User: The target is a LysM domain-containing protein, possibly just one domain of it. Its sequence is: MSVKAKYQPVLDLGEQLGVKNGDVNVEGDIIKIKGTTHTQYEKNLLWDKIKEIGGEKPSDIKANITVEDESVYHRHTVKSGESLSKIAKHYYGDPMKYTKIFDANTNILKDPNVIHPDQVLVIPNL

The starting minibinder, 81 residues long, is: SRDEEIFGRMMAGLFPPDMTKAEFNKMVNDPEFLEKYDPEMIEVRKEFFKFYMKEGKPIAKKSVAETGKIFYRKLMKRRAQ

Where does it sit?

Advisor: On a patch of target helices and loops, with exposed P95, M96, Y98, F102 and P112 among polar and charged neighbours such as S85, D94, K100, D103 and N113. All structures here are modelled, so every effect on binding is predicted rather than measured. Mutated residues always belong to the binder, and their partners to the target.

User: In the starting design, R9 touches F102 and hydrogen-bonds to K110's backbone, D38 lies against S85, K86, K89 and P95, and E40 touches P95. What is your verdict on R9I+D38K+E40K: help, hindrance or neither?

Advisor: A major predicted hindrance, with no reliable binding pose. The added lysines may be repelled by target K86 and K89.

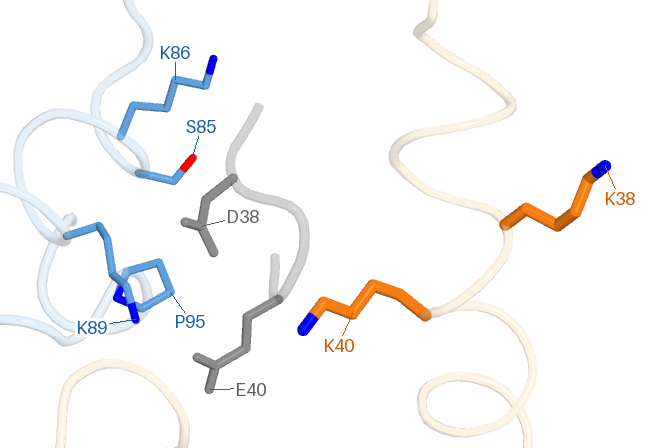
D38K+E40K overlaid on the earlier pose near S85, K86, K89 and P95, with old side chains gray, new ones orange and target residues blue. Only one of the repeated predictions is pictured each time, with dashes for its possible hydrogen bonds; the text goes by what most predictions agree on, which may be fewer bonds.

User: R9 touches F102, D30 has no lasting partner, and E35's backbone bonds to K86. Is R9M+D30N+E35K likely to harm binding?

Advisor: No, it is predicted to be about neutral, so the starting design remains the running best. M9 packs against F102 and P112, and K35 keeps the backbone bond. Losing the K110 bond and D38's bond to S85 may offset the new packing.

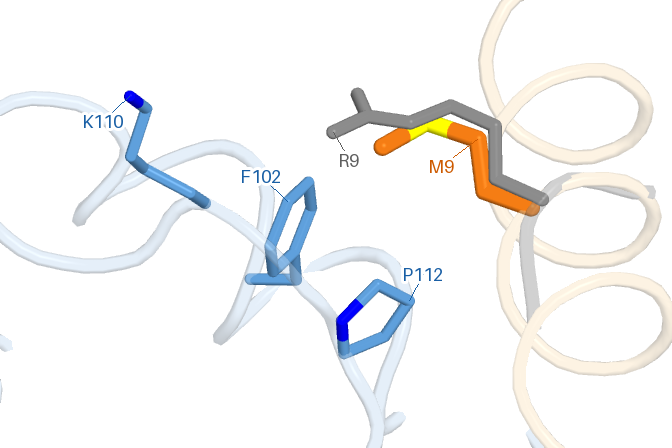
R9M beside target F102, K110 and P112.

User: R9M+E35N+T67A changes the same two contacting residues, plus T67, which has no steady partner. Does it or the running best bind more tightly?

Advisor: The variant, by a clear predicted margin, and it becomes the running best. M9 again reaches F102 and P112, a plausible hydrophobic fit, while N35 and A67 make no steady contact. Since R9M also appeared in the neutral variant, the contacts leave the gain unexplained.

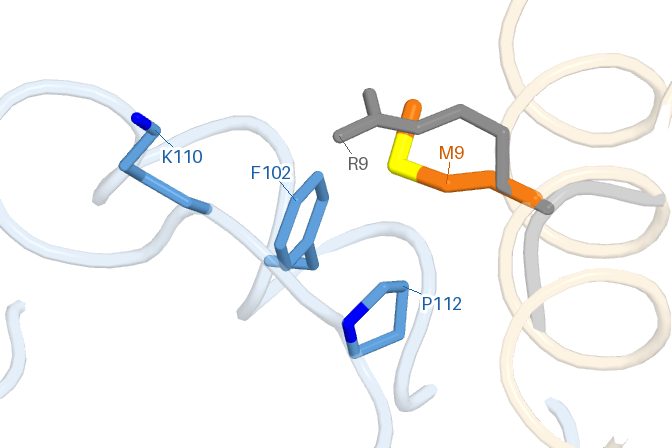
R9M with target F102, K110 and P112.

User: Now M9 covers F102 and P112, D38 hydrogen-bonds to S83 and S85, and R79, in helix 5, pairs with D94 and touches M96. Does M9L+D38L+R79Q favour or disfavour binding?

Advisor: It strongly disfavours predicted binding, and no dependable pose emerges. Leucine cannot make D38's side-chain hydrogen bonds, nor glutamine a salt bridge; either could matter.

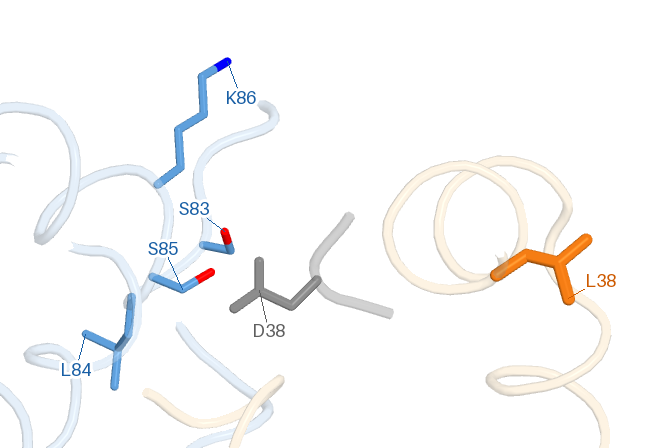
D38L overlaid on the earlier pose near target S83, S85 and K86.

User: D3 bonds to T99 and pairs with K100, E40 now pairs with K89, and R79 with D94. Is D3Y+E40F+R79Q affinity-enhancing, affinity-reducing or affinity-neutral?

Advisor: Sharply affinity-reducing, as modelled. Y3 rests against T99, K100 and D103, F40 against P95 and M96, and Q79 loses contact. Aromatic packing apparently cannot replace the lost salt bridges.

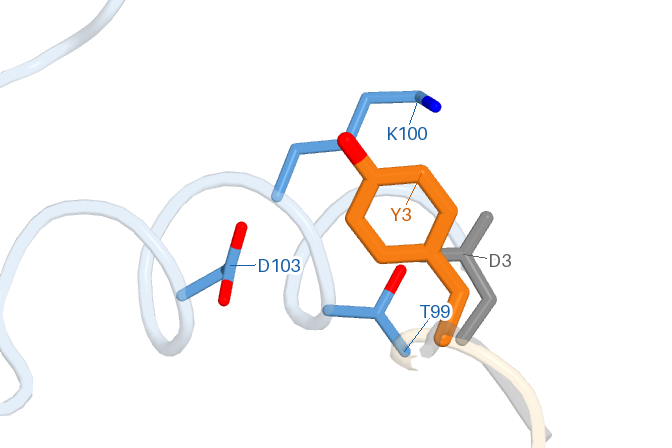
D3Y beside target T99, K100 and D103.

User: R2 forms a salt bridge with D103, F7 leans on M96, and L75 grazes it. Is R2E+F7M+L75F a help or a hindrance?

Advisor: A large predicted hindrance, leaving the pose uncertain. E2 would face a like charge in D103, though the changes around M96 may contribute.

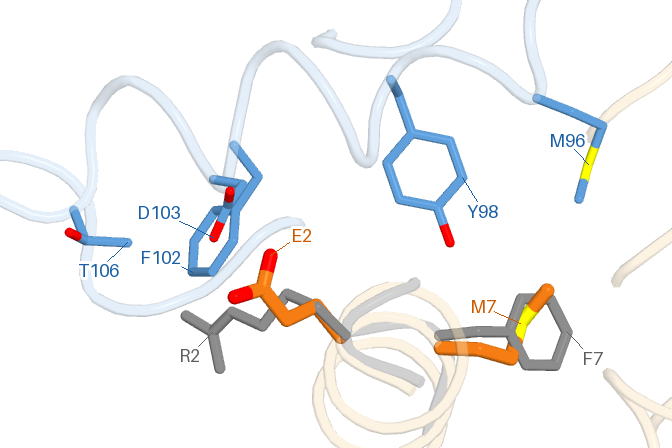
R2E+F7M near target M96, Y98, F102 and D103.

User: G13 and L14 only brush N113, while R79 pairs with D94. Would G13H+L14Y+R79Q be harmful?

Advisor: Yes, likely very harmful: the prediction finds no convincing pose. The rings may crowd the N113 loop, but R79Q also removes the salt bridge.

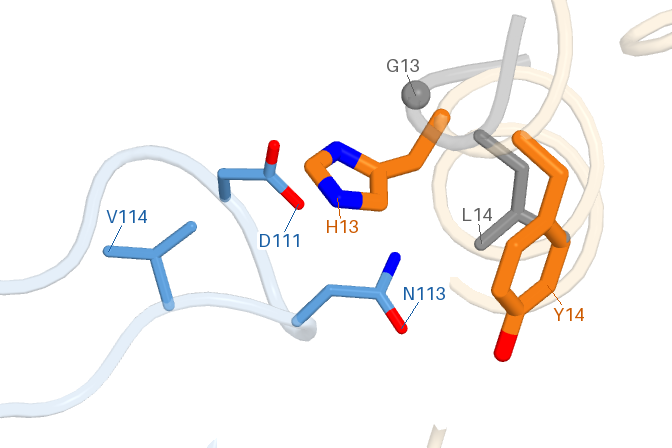
G13H+L14Y near target D111, N113 and V114.

User: M9 sits on F102 and P112, D38 bonds to S83 and S85, and E40 pairs with K89. Which binds more tightly, M9F+D38H+E40Y or the running best?

Advisor: The running best, by a wide predicted margin. The variant has no trustworthy pose, perhaps because bulky rings replace the acids near target K86 and K89.

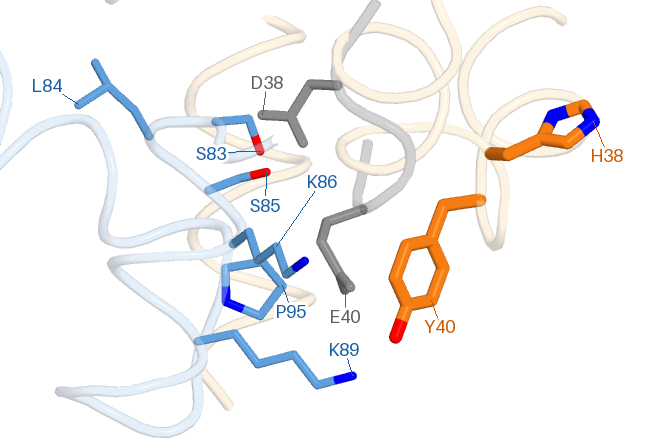
D38H+E40Y overlaid on the earlier pose near target S85, K86, K89 and P95.

User: R2 pairs with D103, D3 with K100, and Y37 touches N113. Does R2Y+D3H+Y37Q favour binding?

Advisor: It is predicted to disfavour it heavily. Y2 hardly reaches D103, H3 merely packs against T99 and K100, and Q37 hydrogen-bonds to S85. That bond probably cannot repay the salt bridges lost from helix 1.

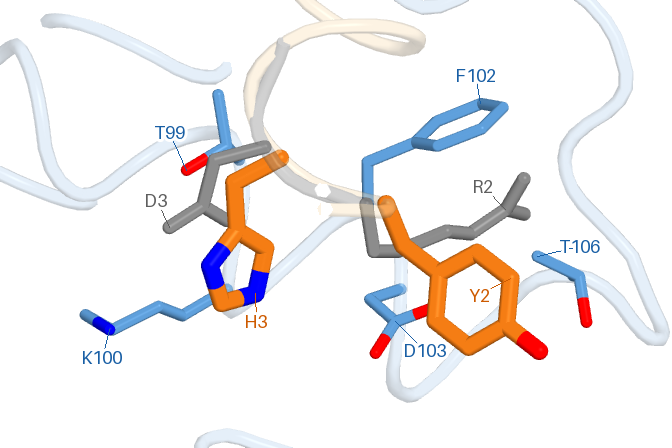
R2Y+D3H beside target T99, K100 and D103.

User: I6 nestles among T99, F102, D103 and P112, E40 pairs with K89, and L75 skims M96. How would you categorise I6T+E40L+L75Y?

Advisor: Affinity-reducing in the prediction. T6 hydrogen-bonds to D103 and Y75 packs against M96, but L40 retains only P95, and binder M76 leaves M96. Less hydrophobic bulk at position 6 and the missing salt bridge may outweigh the gains.

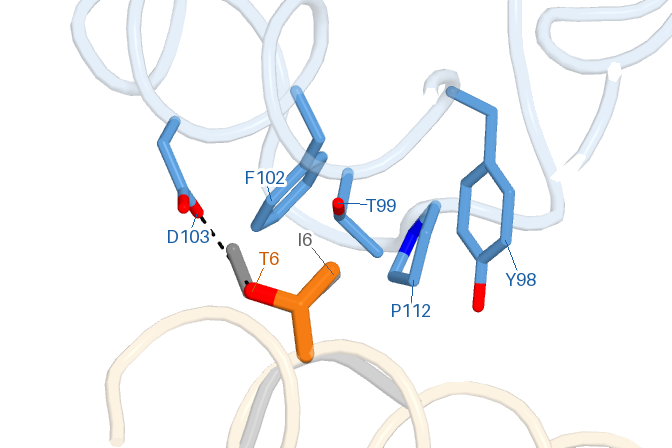
I6T among target T99, F102, D103 and P112.

User: In helix 4, E40 pairs with K89 and M41 touches S85, M96 and Y98; Y72 also meets M96. What is the verdict on E40G+M41K+Y72F?

Advisor: A severe predicted hindrance, without a credible pose. Lysine would bring charge into a largely hydrophobic contact, and glycine may loosen the helix.

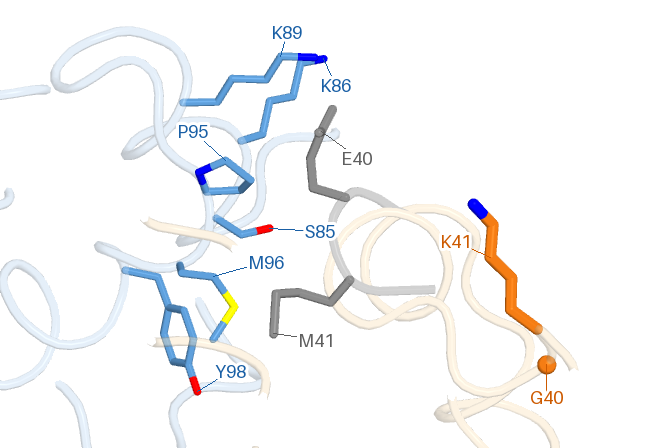
E40G+M41K overlaid on the earlier pose near target K89, P95, M96 and Y98.

User: I6 lies between T99, F102, D103 and P112, L75 grazes M96, and R79 pairs with D94. Is I6F+L75Q+R79K likely to do harm?

Advisor: Yes, considerable predicted harm, and the pose is unresolved. Phenylalanine may be too large for that niche, and lysine may not match arginine's reach.

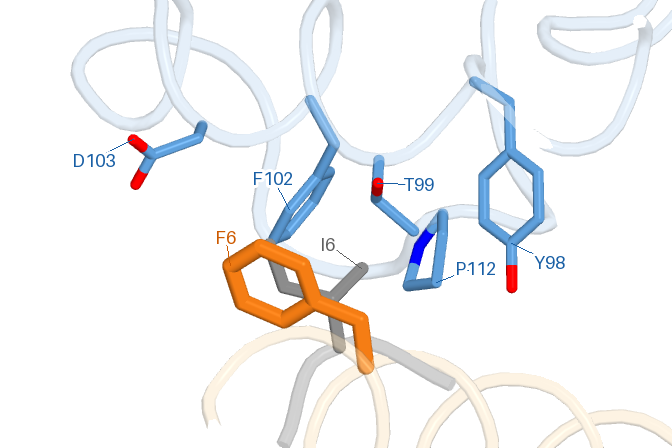
I6F near target T99, F102, D103 and P112.

User: I6L+F7L+R79K alters the same niche and salt bridge, plus F7's contact with M96. How does it compare with the running best?

Advisor: The running best is expected to bind far more tightly, and the variant gives no reliable pose. Shape may matter even among similar side chains, though these mutations cannot be judged separately.

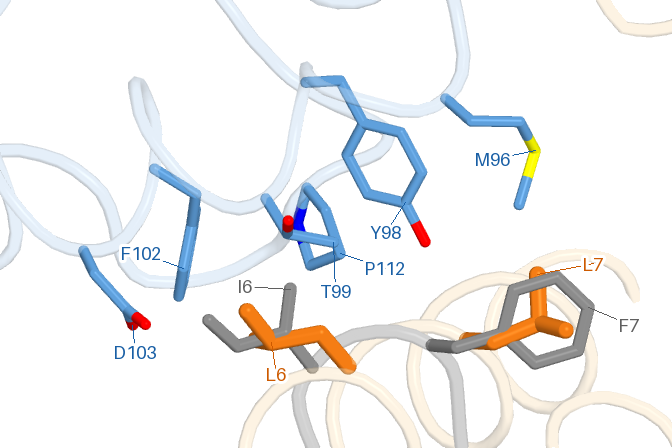
I6L+F7L near target M96, T99, F102 and P112.

User: I6F+Y37H+R79K changes that niche and bridge along with Y37, which touches N113. Does it favour or disfavour binding?

Advisor: It strongly disfavours modelled binding. F6 misses P112, H37 only skims S83, S85 and K86, and K79 scarcely reaches D94 or M96. Keeping the positive charge seems insufficient to keep the bridge.

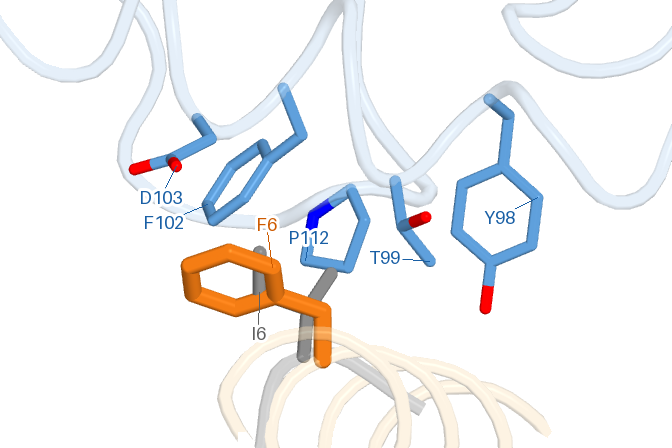
I6F beside target T99, F102, D103 and P112.

User: M10 packs against Y98 and P112, its backbone bonding to N113, which G13 and L14 only brush. How would you categorise M10S+G13S+L14T?

Advisor: Affinity-enhancing in the prediction, making it the running best. S10 keeps the backbone bond and hydrogen-bonds to Y98, S13 bonds to D111 and N113, and T14 to N113. Binder K36 also gains a bond to N113's backbone, although E40 loses its bridge to K89. Small hydroxyl side chains seem to suit this polar loop, with the credit shared.

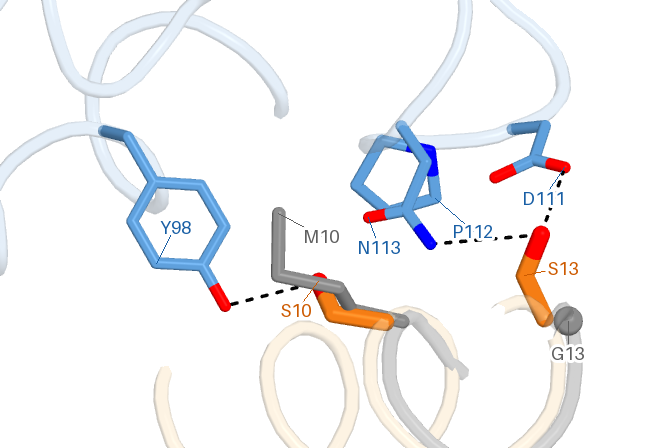
M10S+G13S beside target Y98, D111, P112 and N113.

User: In this design I6 occupies its usual niche, N35's backbone bonds to K86, and V44 grazes M96. Does I6N+N35Q+V44I help or hinder?

Advisor: It hinders greatly, as predicted. N6 bonds to T99's backbone but loses D103 and P112, Q35 keeps the K86 bond, and I44 packs against M96. The reduced hydrophobic packing at position 6 is the likeliest cost.

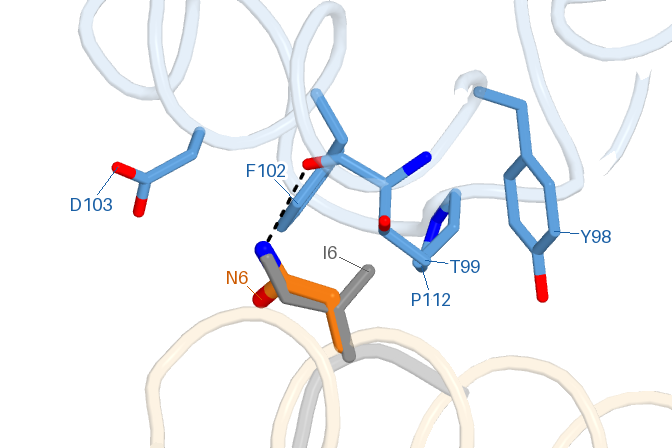
I6N among target T99, F102, D103 and P112.

User: I6 touches F102 and its neighbours, N35 bonds to K86, and M76 brushes M96. Is I6G+N35D+M76F likely to be harmful?

Advisor: Yes, the predicted loss is large, with no firm pose. Glycine would empty the niche and could destabilise helix 1.

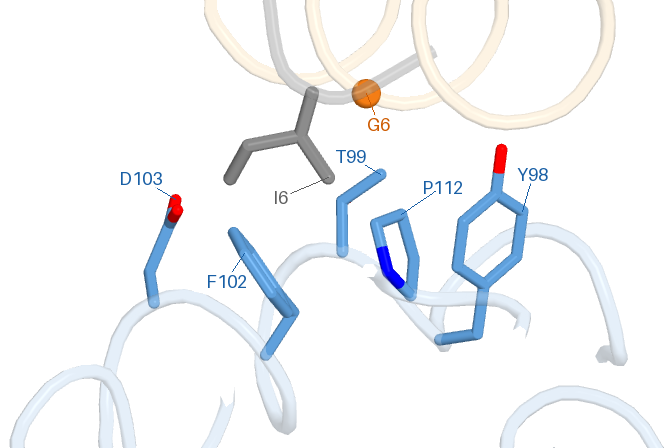
I6G near target T99, F102, D103 and P112.

User: S10 bonds to Y98, S13 to D111 and N113, and K36 to S83 and N113's backbone. Which binds more tightly, S10G+S13T+K36T or the running best?

Advisor: The running best, according to the prediction. T13 keeps its bonds, but G10 loses Y98 and T36 retains only the backbone bond to S83. Those missing side-chain bonds probably explain the decline.

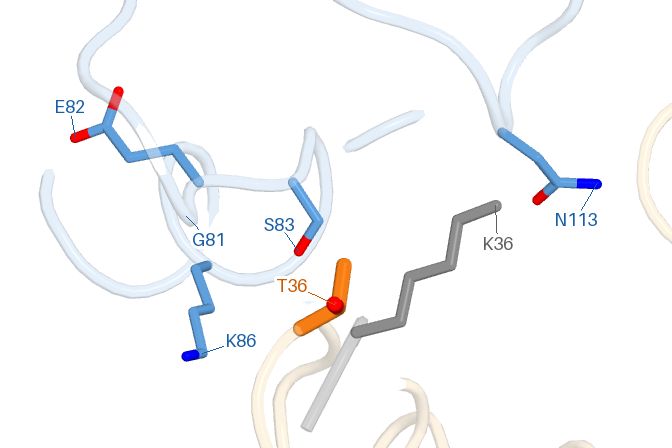
K36T near target S83, K86 and N113.

User: R2 pairs with D103, D38 packs against S85, K86 and P95 with a backbone bond to S85, and R45 bonds to N113. Does R2K+D38Y+R45Q favour binding?

Advisor: It disfavours predicted binding. K2 preserves the salt bridge, but Y38 shifts onto K86 and K89, abandoning S85, and Q45 loses N113. The latter two changes look more responsible.

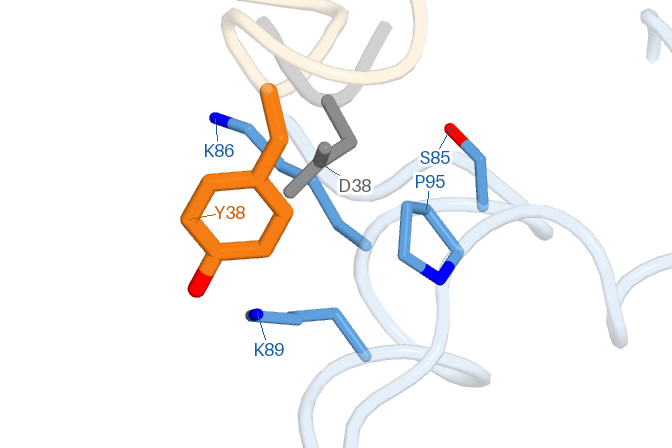
D38Y beside target S85, K86, K89 and P95.

User: Which design is best overall?

Advisor: The one carrying R9M+M10S+G13S+L14T+E35N+T67A, predicted to bind far better than the start, with a confidently modelled interface: SRDEEIFGMSMASTFPPDMTKAEFNKMVNDPEFLNKYDPEMIEVRKEFFKFYMKEGKPIAKKSVAEAGKIFYRKLMKRRAQ

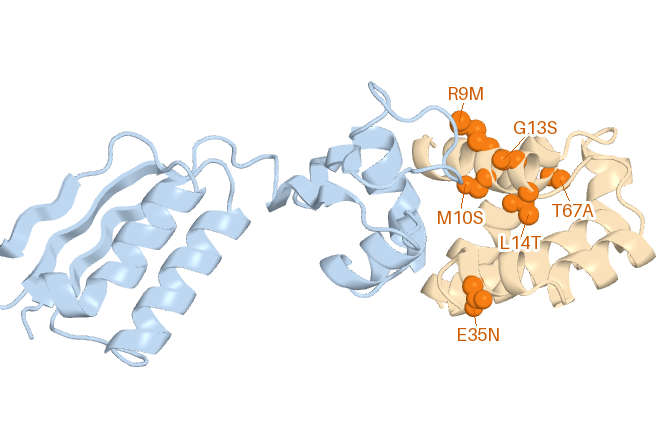
The final complex, with target pale blue, binder pale orange and side chains changed from the start as orange spheres.

User: What does this target want from a binder?

Advisor: The predictions favour hydrophobic packing bordered by matched charges and hydrogen bonds, though mutations always came in groups, so single-position preferences are inferences. Binder I6 and M9 cover target F102 and P112, while F7, M41, Y72 and L75 surround M96. Small hydroxyl residues at 10, 13 and 14 engage target Y98, D111 and N113, with long, basic K36 and R45 also reaching N113. Binder R2, D3 and R79 pair with target D103, K100 and D94, and compact D38 sits against S85.

The predictions argue against reversing those charges, putting lysines near target K86 and K89, or crowding the N113 loop with rings. Every variant that replaced binder I6, D38, E40 or R79 fared worse, even with substitutes as similar as leucine at 6 or lysine at 79.